User: A phenylalanine sits in a loop at this site on bacterial acylphosphatase. How does an 82-residue minibinder fit around it?

Target: MGIVRAHVVISGRVQGVYFRSYVKERAVSMGIHGWVRNLFDGTVEAIFEGETESVHRMIAWCQRGPSAARVDHVETNWLTPLQDSTTFELRRTAAAE

Starting binder: MKSSRELLEEQKEGFKKPPDKEKAVNTFINIAKDEGLFRGKENDPEFLKKIKELKKKAIEKAKKGELSFDKLIEEALKIIEA

Modelled complex:
């Protein structure tokens, strides 16, 4: 039972449905650290770092998303944990890289 | 606290090279909603109708190659600040 870090990009009709707010609420309750933001290409991007089971549960929820969302794809890339934060942040909208 | 104009102008910078201007209009409106610009008006049917009409007109202009984000911002501000 270790710490994992995931970079996640969520595609579909996922903006305009308060996706970031739902993610933050769940991250706080699950002890997940990182951030979530909208990208100008229409996607939602996040970093999730926390206990393995918690992060997998969060990613599974992102495949459904808020009731108003239509999630078409969740791209997940696993990263080396950094443990560089103790919070979960709503970040401002950014350009896709 | 940033004004509605400042927030919309910042969003415009994110659309400097949109490959699909119709998608860009939808994204612009959705991001404005997510950033809180509809606060206090989310349940006002007249406000929502005006936003829907703005989006429809902007998409029509985009299909004709006539979309201006400067004009979109001004029209959105008239609705948001009404």
């Amino acid at each position: 039972m270790g710490i994992v870090r995931a970079h996640v990009v969520i595609s579909g009709r996922v903006q305009g449905v308060y996706f970031r707010s739902y993610v933050k609420e769940r991250a706080v309750s699950m002890g997940i650290h990182g951030w979530v933001r909208n990208l100008f290409d229409g996607t939602v991007e996040a970093i999730f770092e926390g206990e393995t089971e918690s992060v997998h549960r969060m990613i599974a929820w992102c495949q459904r998303g808020p009731s108003a969302a239509r999630v078409d794809h969740v791209e997940t890339n696993w990263l080396t944990p950094l443990q560089d934060s103790t919070t979960f942040e709503l970040r401002r909208t950014a350009a896709a890289e | 606290m940033k004004s509605s104009r400042e927030l919309l102008e910042e969003q415009k910078e994110g659309f400097k090279k949109p490959p699909d201007k119709e998608k860009a209009v939808n994204t612009f409106i959705n991001i404005a909603k997510d950033e809180g610009l509809f606060r206090g008006k989310e349940n006002d049917p007249e406000f929502l109708k005006k936003i829907k009409e703005l989006k429809k007109k902007a998409i029509e202009k985009a299909k004709k190659g006539e979309l201006s984000f400067d004009k979109l911002i001004e029209e959105a501000l008239k609705i948001i600040e009404a």

Reply: That is target F40, and binder Q11, F15 and I31 rest against it. Nearby, the binder's second helix lays N30, K33 and D34 along the target's Q15 to Y18 loop, while binder E10 and E35 pair with target R92 and R20, respectively. All structures and binding outcomes here are computer predictions, not measurements. Each mutant is made from the best design so far, the template, and compared with it.

User: What does P19->K do?

Reply: The calculation favors it, so it becomes the template. Neither proline nor lysine makes a lasting target contact from this binder loop, so the contacts leave the gain unexplained.

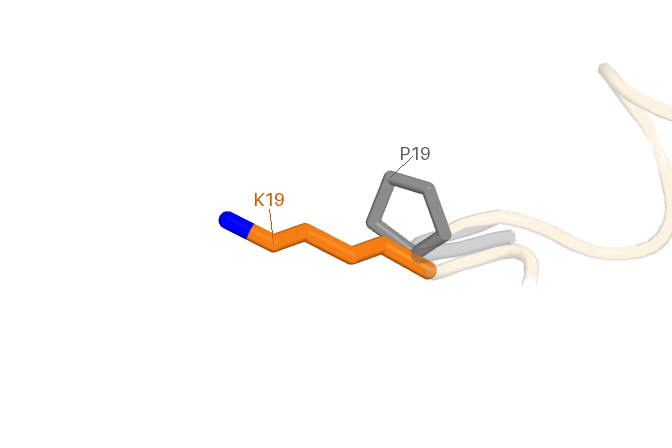
Binder P19->K, with the old side chain gray and the new one orange; target residues, blue in close-ups, are too distant to appear. These views use one predicted model apiece and draw its polar contacts as dashes; some don't hold up in repeat predictions, and the text doesn't count them.

User: How about T27->I, K33->I and K63->N together?

Reply: This mutant is far less likely to bind, by the model, and has no reliable placement. In the template, T27 grazes the target, K63 in helix 3 has no steady contact, and K33 hydrogen-bonds to the backbone of target G16 while lying against Y18. Losing that lysine is a plausible cause, but the three effects cannot be separated.

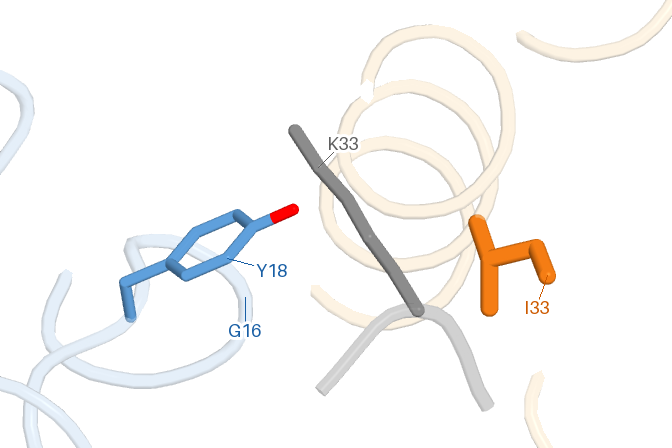
Binder K33->I with target G16 and Y18.

User: And K33->R alone?

Reply: It is strongly disfavored by the calculation, which cannot settle on a complex. Arginine keeps the positive charge, so lysine's fit against target G16 and Y18 probably also depends on its slimmer tip.

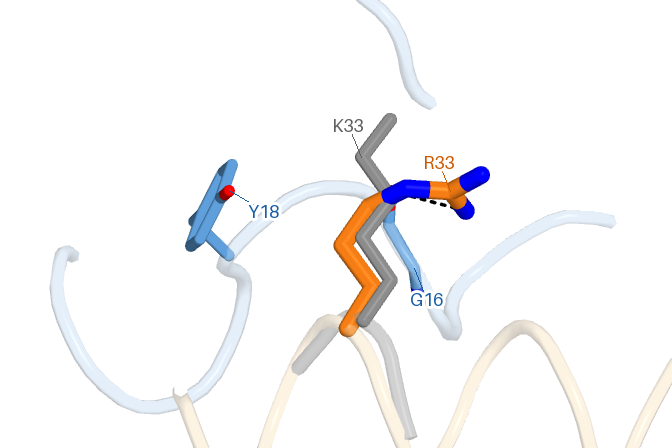
Binder K33->R beside target G16 and Y18.

User: What happens with N30->Y?

Reply: Binding becomes much less likely, by the model, and no dependable pose emerges. Binder N30 lies against target Q15 and G16, where there may be too little room for an aromatic ring.

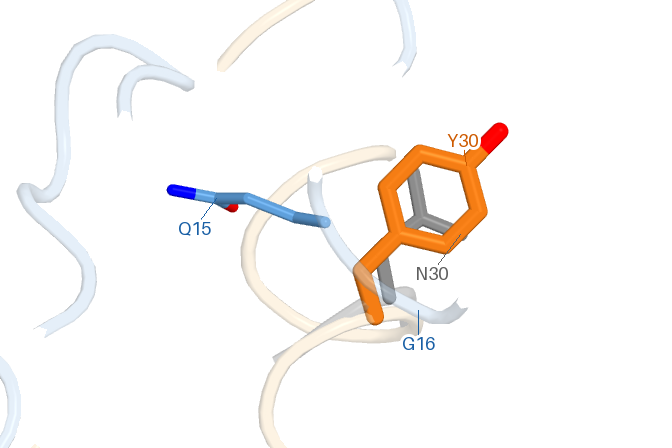
Binder N30->Y with target Q15 and G16.

User: What about Q11->I, in helix 1?

Reply: The calculation favors this mutation, and it joins the template. Isoleucine touches target F40 more lightly than glutamine does, while binder E10 regains the salt bridge to target R92 seen in the starting design. A compact nonpolar residue may suit the ring's surroundings or help position the helix.

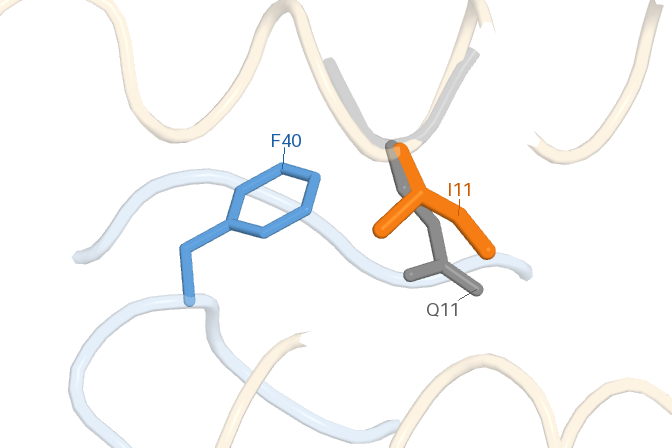
Binder Q11->I next to target F40.

User: And F15->L, one turn along?

Reply: This mutant is more likely to bind, by the model, and is carried forward. Phenylalanine presses against target F40, whereas leucine only brushes it, and binder E35 loses its salt bridge to target R20. Those losses do not explain a gain, though the smaller side chain may be easier to accommodate.

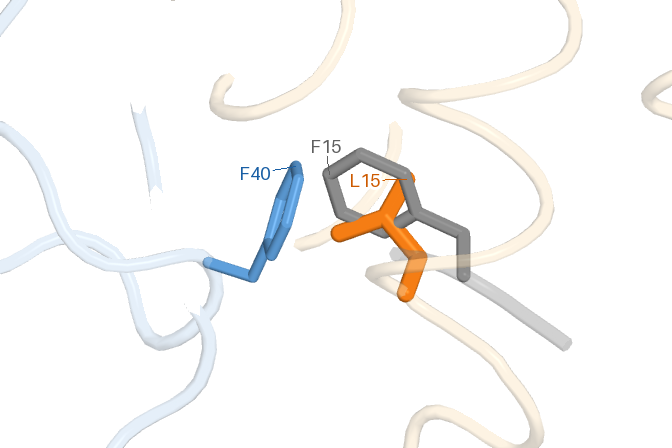
Binder F15->L next to target F40.

User: How does D34->S fare?

Reply: The calculation disfavors it heavily and leaves the binder's position uncertain. Binder D34 hydrogen-bonds to target N38 and the backbone of G16, and its own backbone bonds to target R20. A carboxylate is a good partner for a loop's backbone amides, and serine probably lacks the reach and charge to replace it.

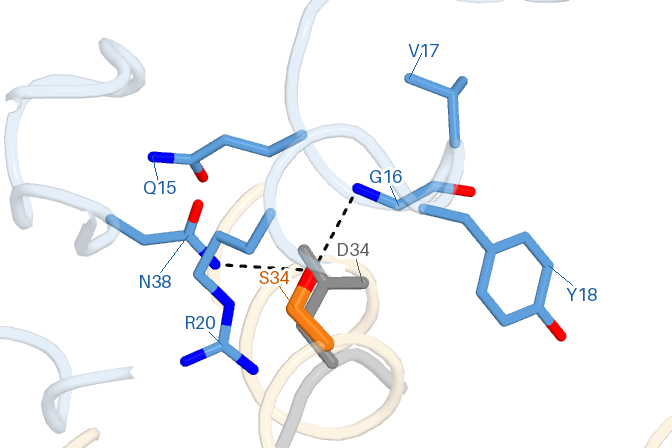
Binder D34->S among target Q15 to Y18, R20 and N38.

User: What does K23->L do?

Reply: By the model, it makes binding far less likely. The lysine, in helix 2, hydrogen-bonds to the backbone of target D41, a residue that leucine merely skims. Binder L15 and T27 now settle against target F40, and binder E35 pairs again with target R20, without making up the difference. An amine may simply suit this acidic spot better than a hydrocarbon.

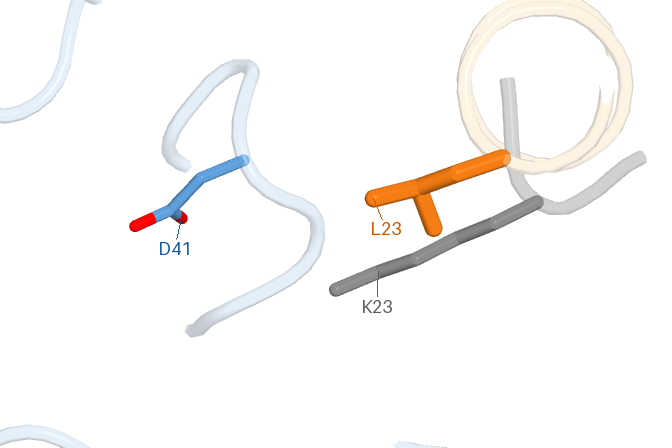
Binder K23->L with target D41.

User: And S4->T?

Reply: The calculation is essentially indifferent, so the template keeps serine. Neither residue engages the target steadily from this part of helix 1.

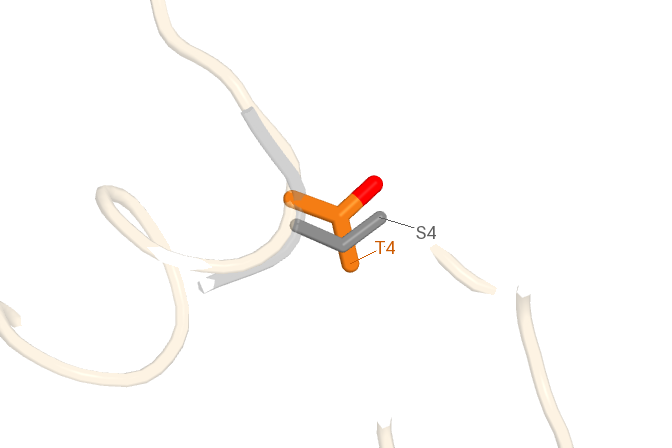
Binder S4->T, with no target residue near enough to draw.

User: What about D34->Y?

Reply: It is sharply disfavored by the calculation, with no trustworthy pose. Tyrosine has a hydroxyl, but it is bulky and neutral, and presumably cannot reproduce aspartate's bonds to target G16 and N38.

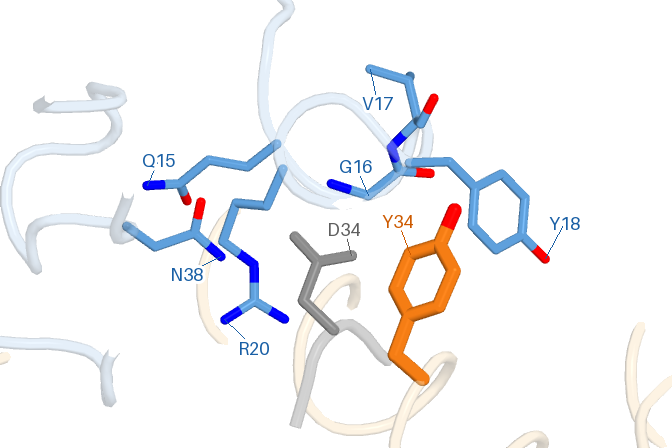
Binder D34->Y laid onto the template's pose, with target Q15 to Y18, R20 and N38.

User: Suppose K2->W, K23->V and D34->L are combined?

Reply: The model rates binding much less likely and cannot place the mutant with confidence. The mutations remove a positive charge near target R92, the amine that bonds to target D41, and the carboxylate beside target G16. Single mutants make binder positions 23 and 34 both suspects, but none of these mutations is isolated.

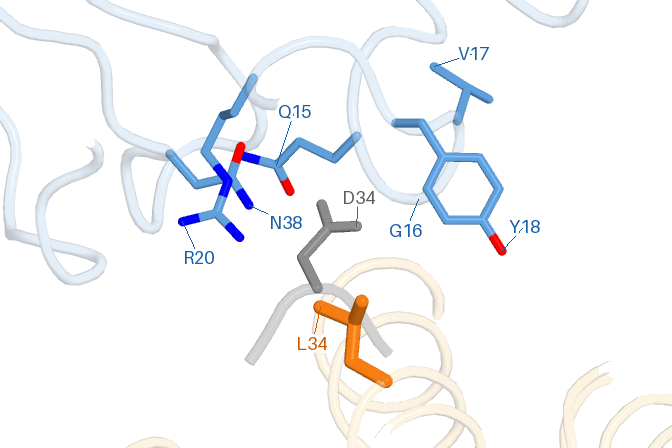
Binder D34->L overlaid on the template's pose, with target Q15 to Y18, R20 and N38.

User: And K2->L, P18->M and T27->I together?

Reply: This combination is favored by the calculation, and all three enter the template. In the binder's loops, L2 removes the like charge near target R92, and M18 lightly touches target F40 and D41, where proline has no steady contact. In helix 2, I27 nestles against target G42, which threonine only grazes. Binder L15 also closes onto target F40, and binder E35 recovers its salt bridge to target R20.

Less repulsion and better packing could both contribute, but no single mutation can take the credit. Binder K23 loses its bond to target D41 here, so that bond alone probably does not explain the K23->L result.

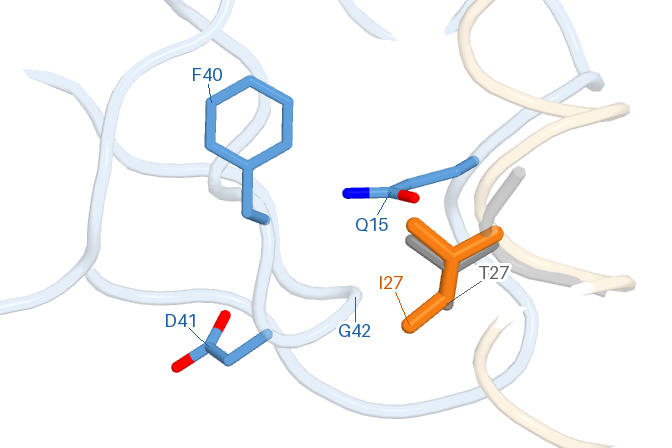
Binder T27->I with target Q15, F40, D41 and G42.

User: What does L15->F do in this template?

Reply: Restoring phenylalanine makes the design far less likely to bind, by the model. Both side chains lie against target F40, so the contacts do not reveal why, but leucine is now preferred in two different backgrounds.

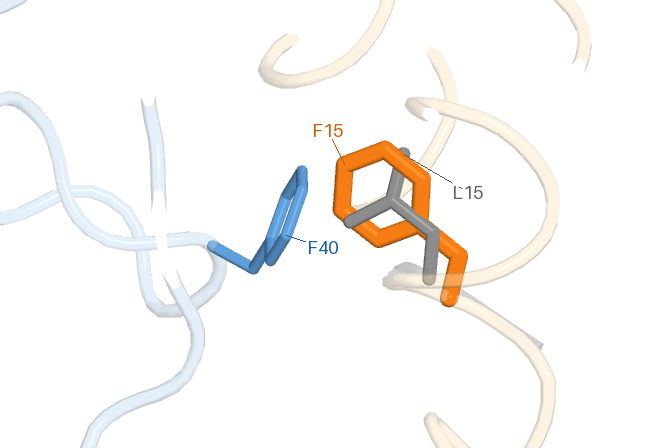
Binder L15->F beside target F40.

User: How about E35->L?

Reply: The calculation strongly disfavors it and finds no convincing arrangement. From helix 2, glutamate forms a salt bridge with target R20 and hydrogen-bonds to both the backbone and side chain of target T93. Leucine's side chain can do none of this, which likely accounts for the drop.

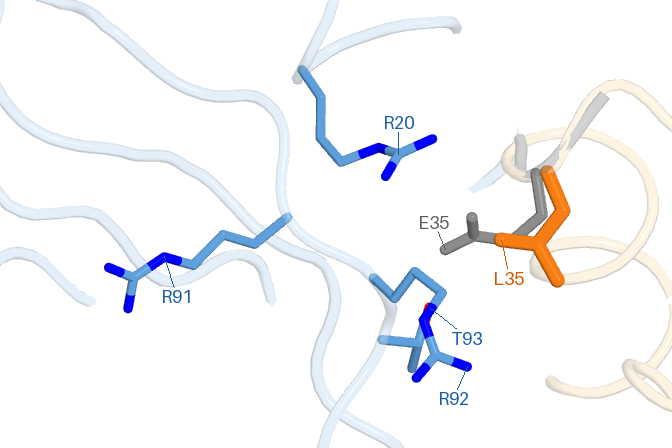
Binder E35->L laid onto the template's pose, with target R20, R91, R92 and T93.

User: And I27->K?

Reply: Binding is much less likely, by the model, and the pose is unresolved. Isoleucine sits against target G42, and because glycine has no side chain, this is a close fit to the backbone. A long, charged lysine may be hard to house there.

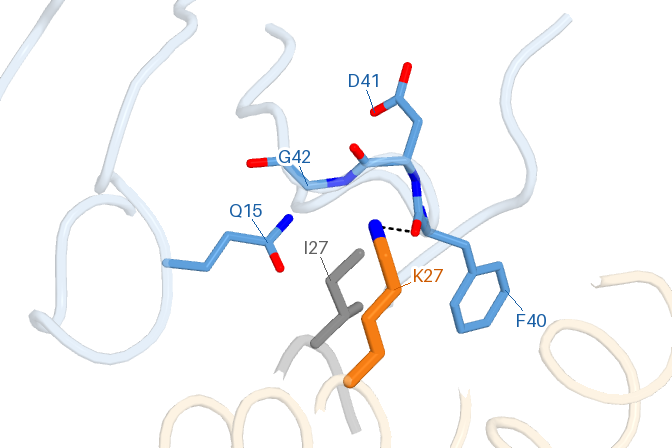
Binder I27->K with target Q15, F40, D41 and G42.

User: What happens with I11->Y?

Reply: This mutant is heavily disfavored by the calculation. In the current template I11 rests on target F40, but tyrosine lies against target R92 and T93 instead. Binder E35 loses its bonds to target T93, and binder I27 its packing on target G42. Although binder M18 gains contact with target F40 and binder K23 with target D41, the large ring appears to disturb more valuable interactions.

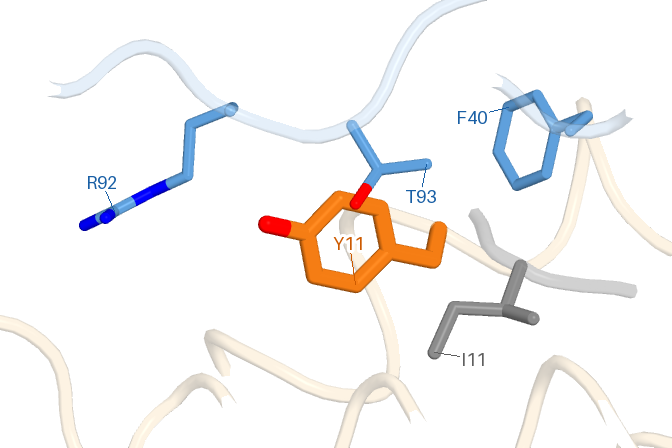
Binder I11->Y with target F40, R92 and T93.

User: Which design comes out best overall?

Reply: It carries K2->L, Q11->I, F15->L, P18->M, P19->K and T27->I. By the model it is far more likely to bind than the starting design, and its interface is predicted with confidence.

Final binder: MLSSRELLEEIKEGLKKMKDKEKAVNIFINIAKDEGLFRGKENDPEFLKKIKELKKKAIEKAKKGELSFDKLIEEALKIIEA

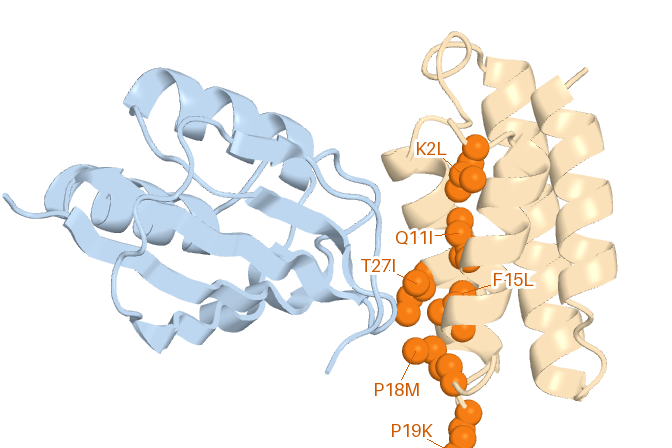
The whole final complex, with the target pale blue, the binder pale orange and side chains that differ from the start as orange spheres.

User: So what does this target want from a binder?

Reply: The predictions favor a precise polar arrangement on helix 2. Binder D34 bonds to target G16, R20 and N38, and binder E35 engages target R20 and T93. Beside them, binder N30 and K33 follow the target loop around G16, where a small amide and a lysine are preferred to the larger residues tried.

Around target F40 and G42, they favor medium-sized aliphatic side chains: binder I11, L15 and I27, the last introduced alongside other mutations. Binder I31 adds packing and binder E10 pairs with target R92, though neither is varied.

The changes to avoid, by these predictions, are aromatic rings at binder positions 11, 15 and 30, lysine at 27, leucine at 23, arginine at 33, and neutral replacements for the acids at 34 and 35.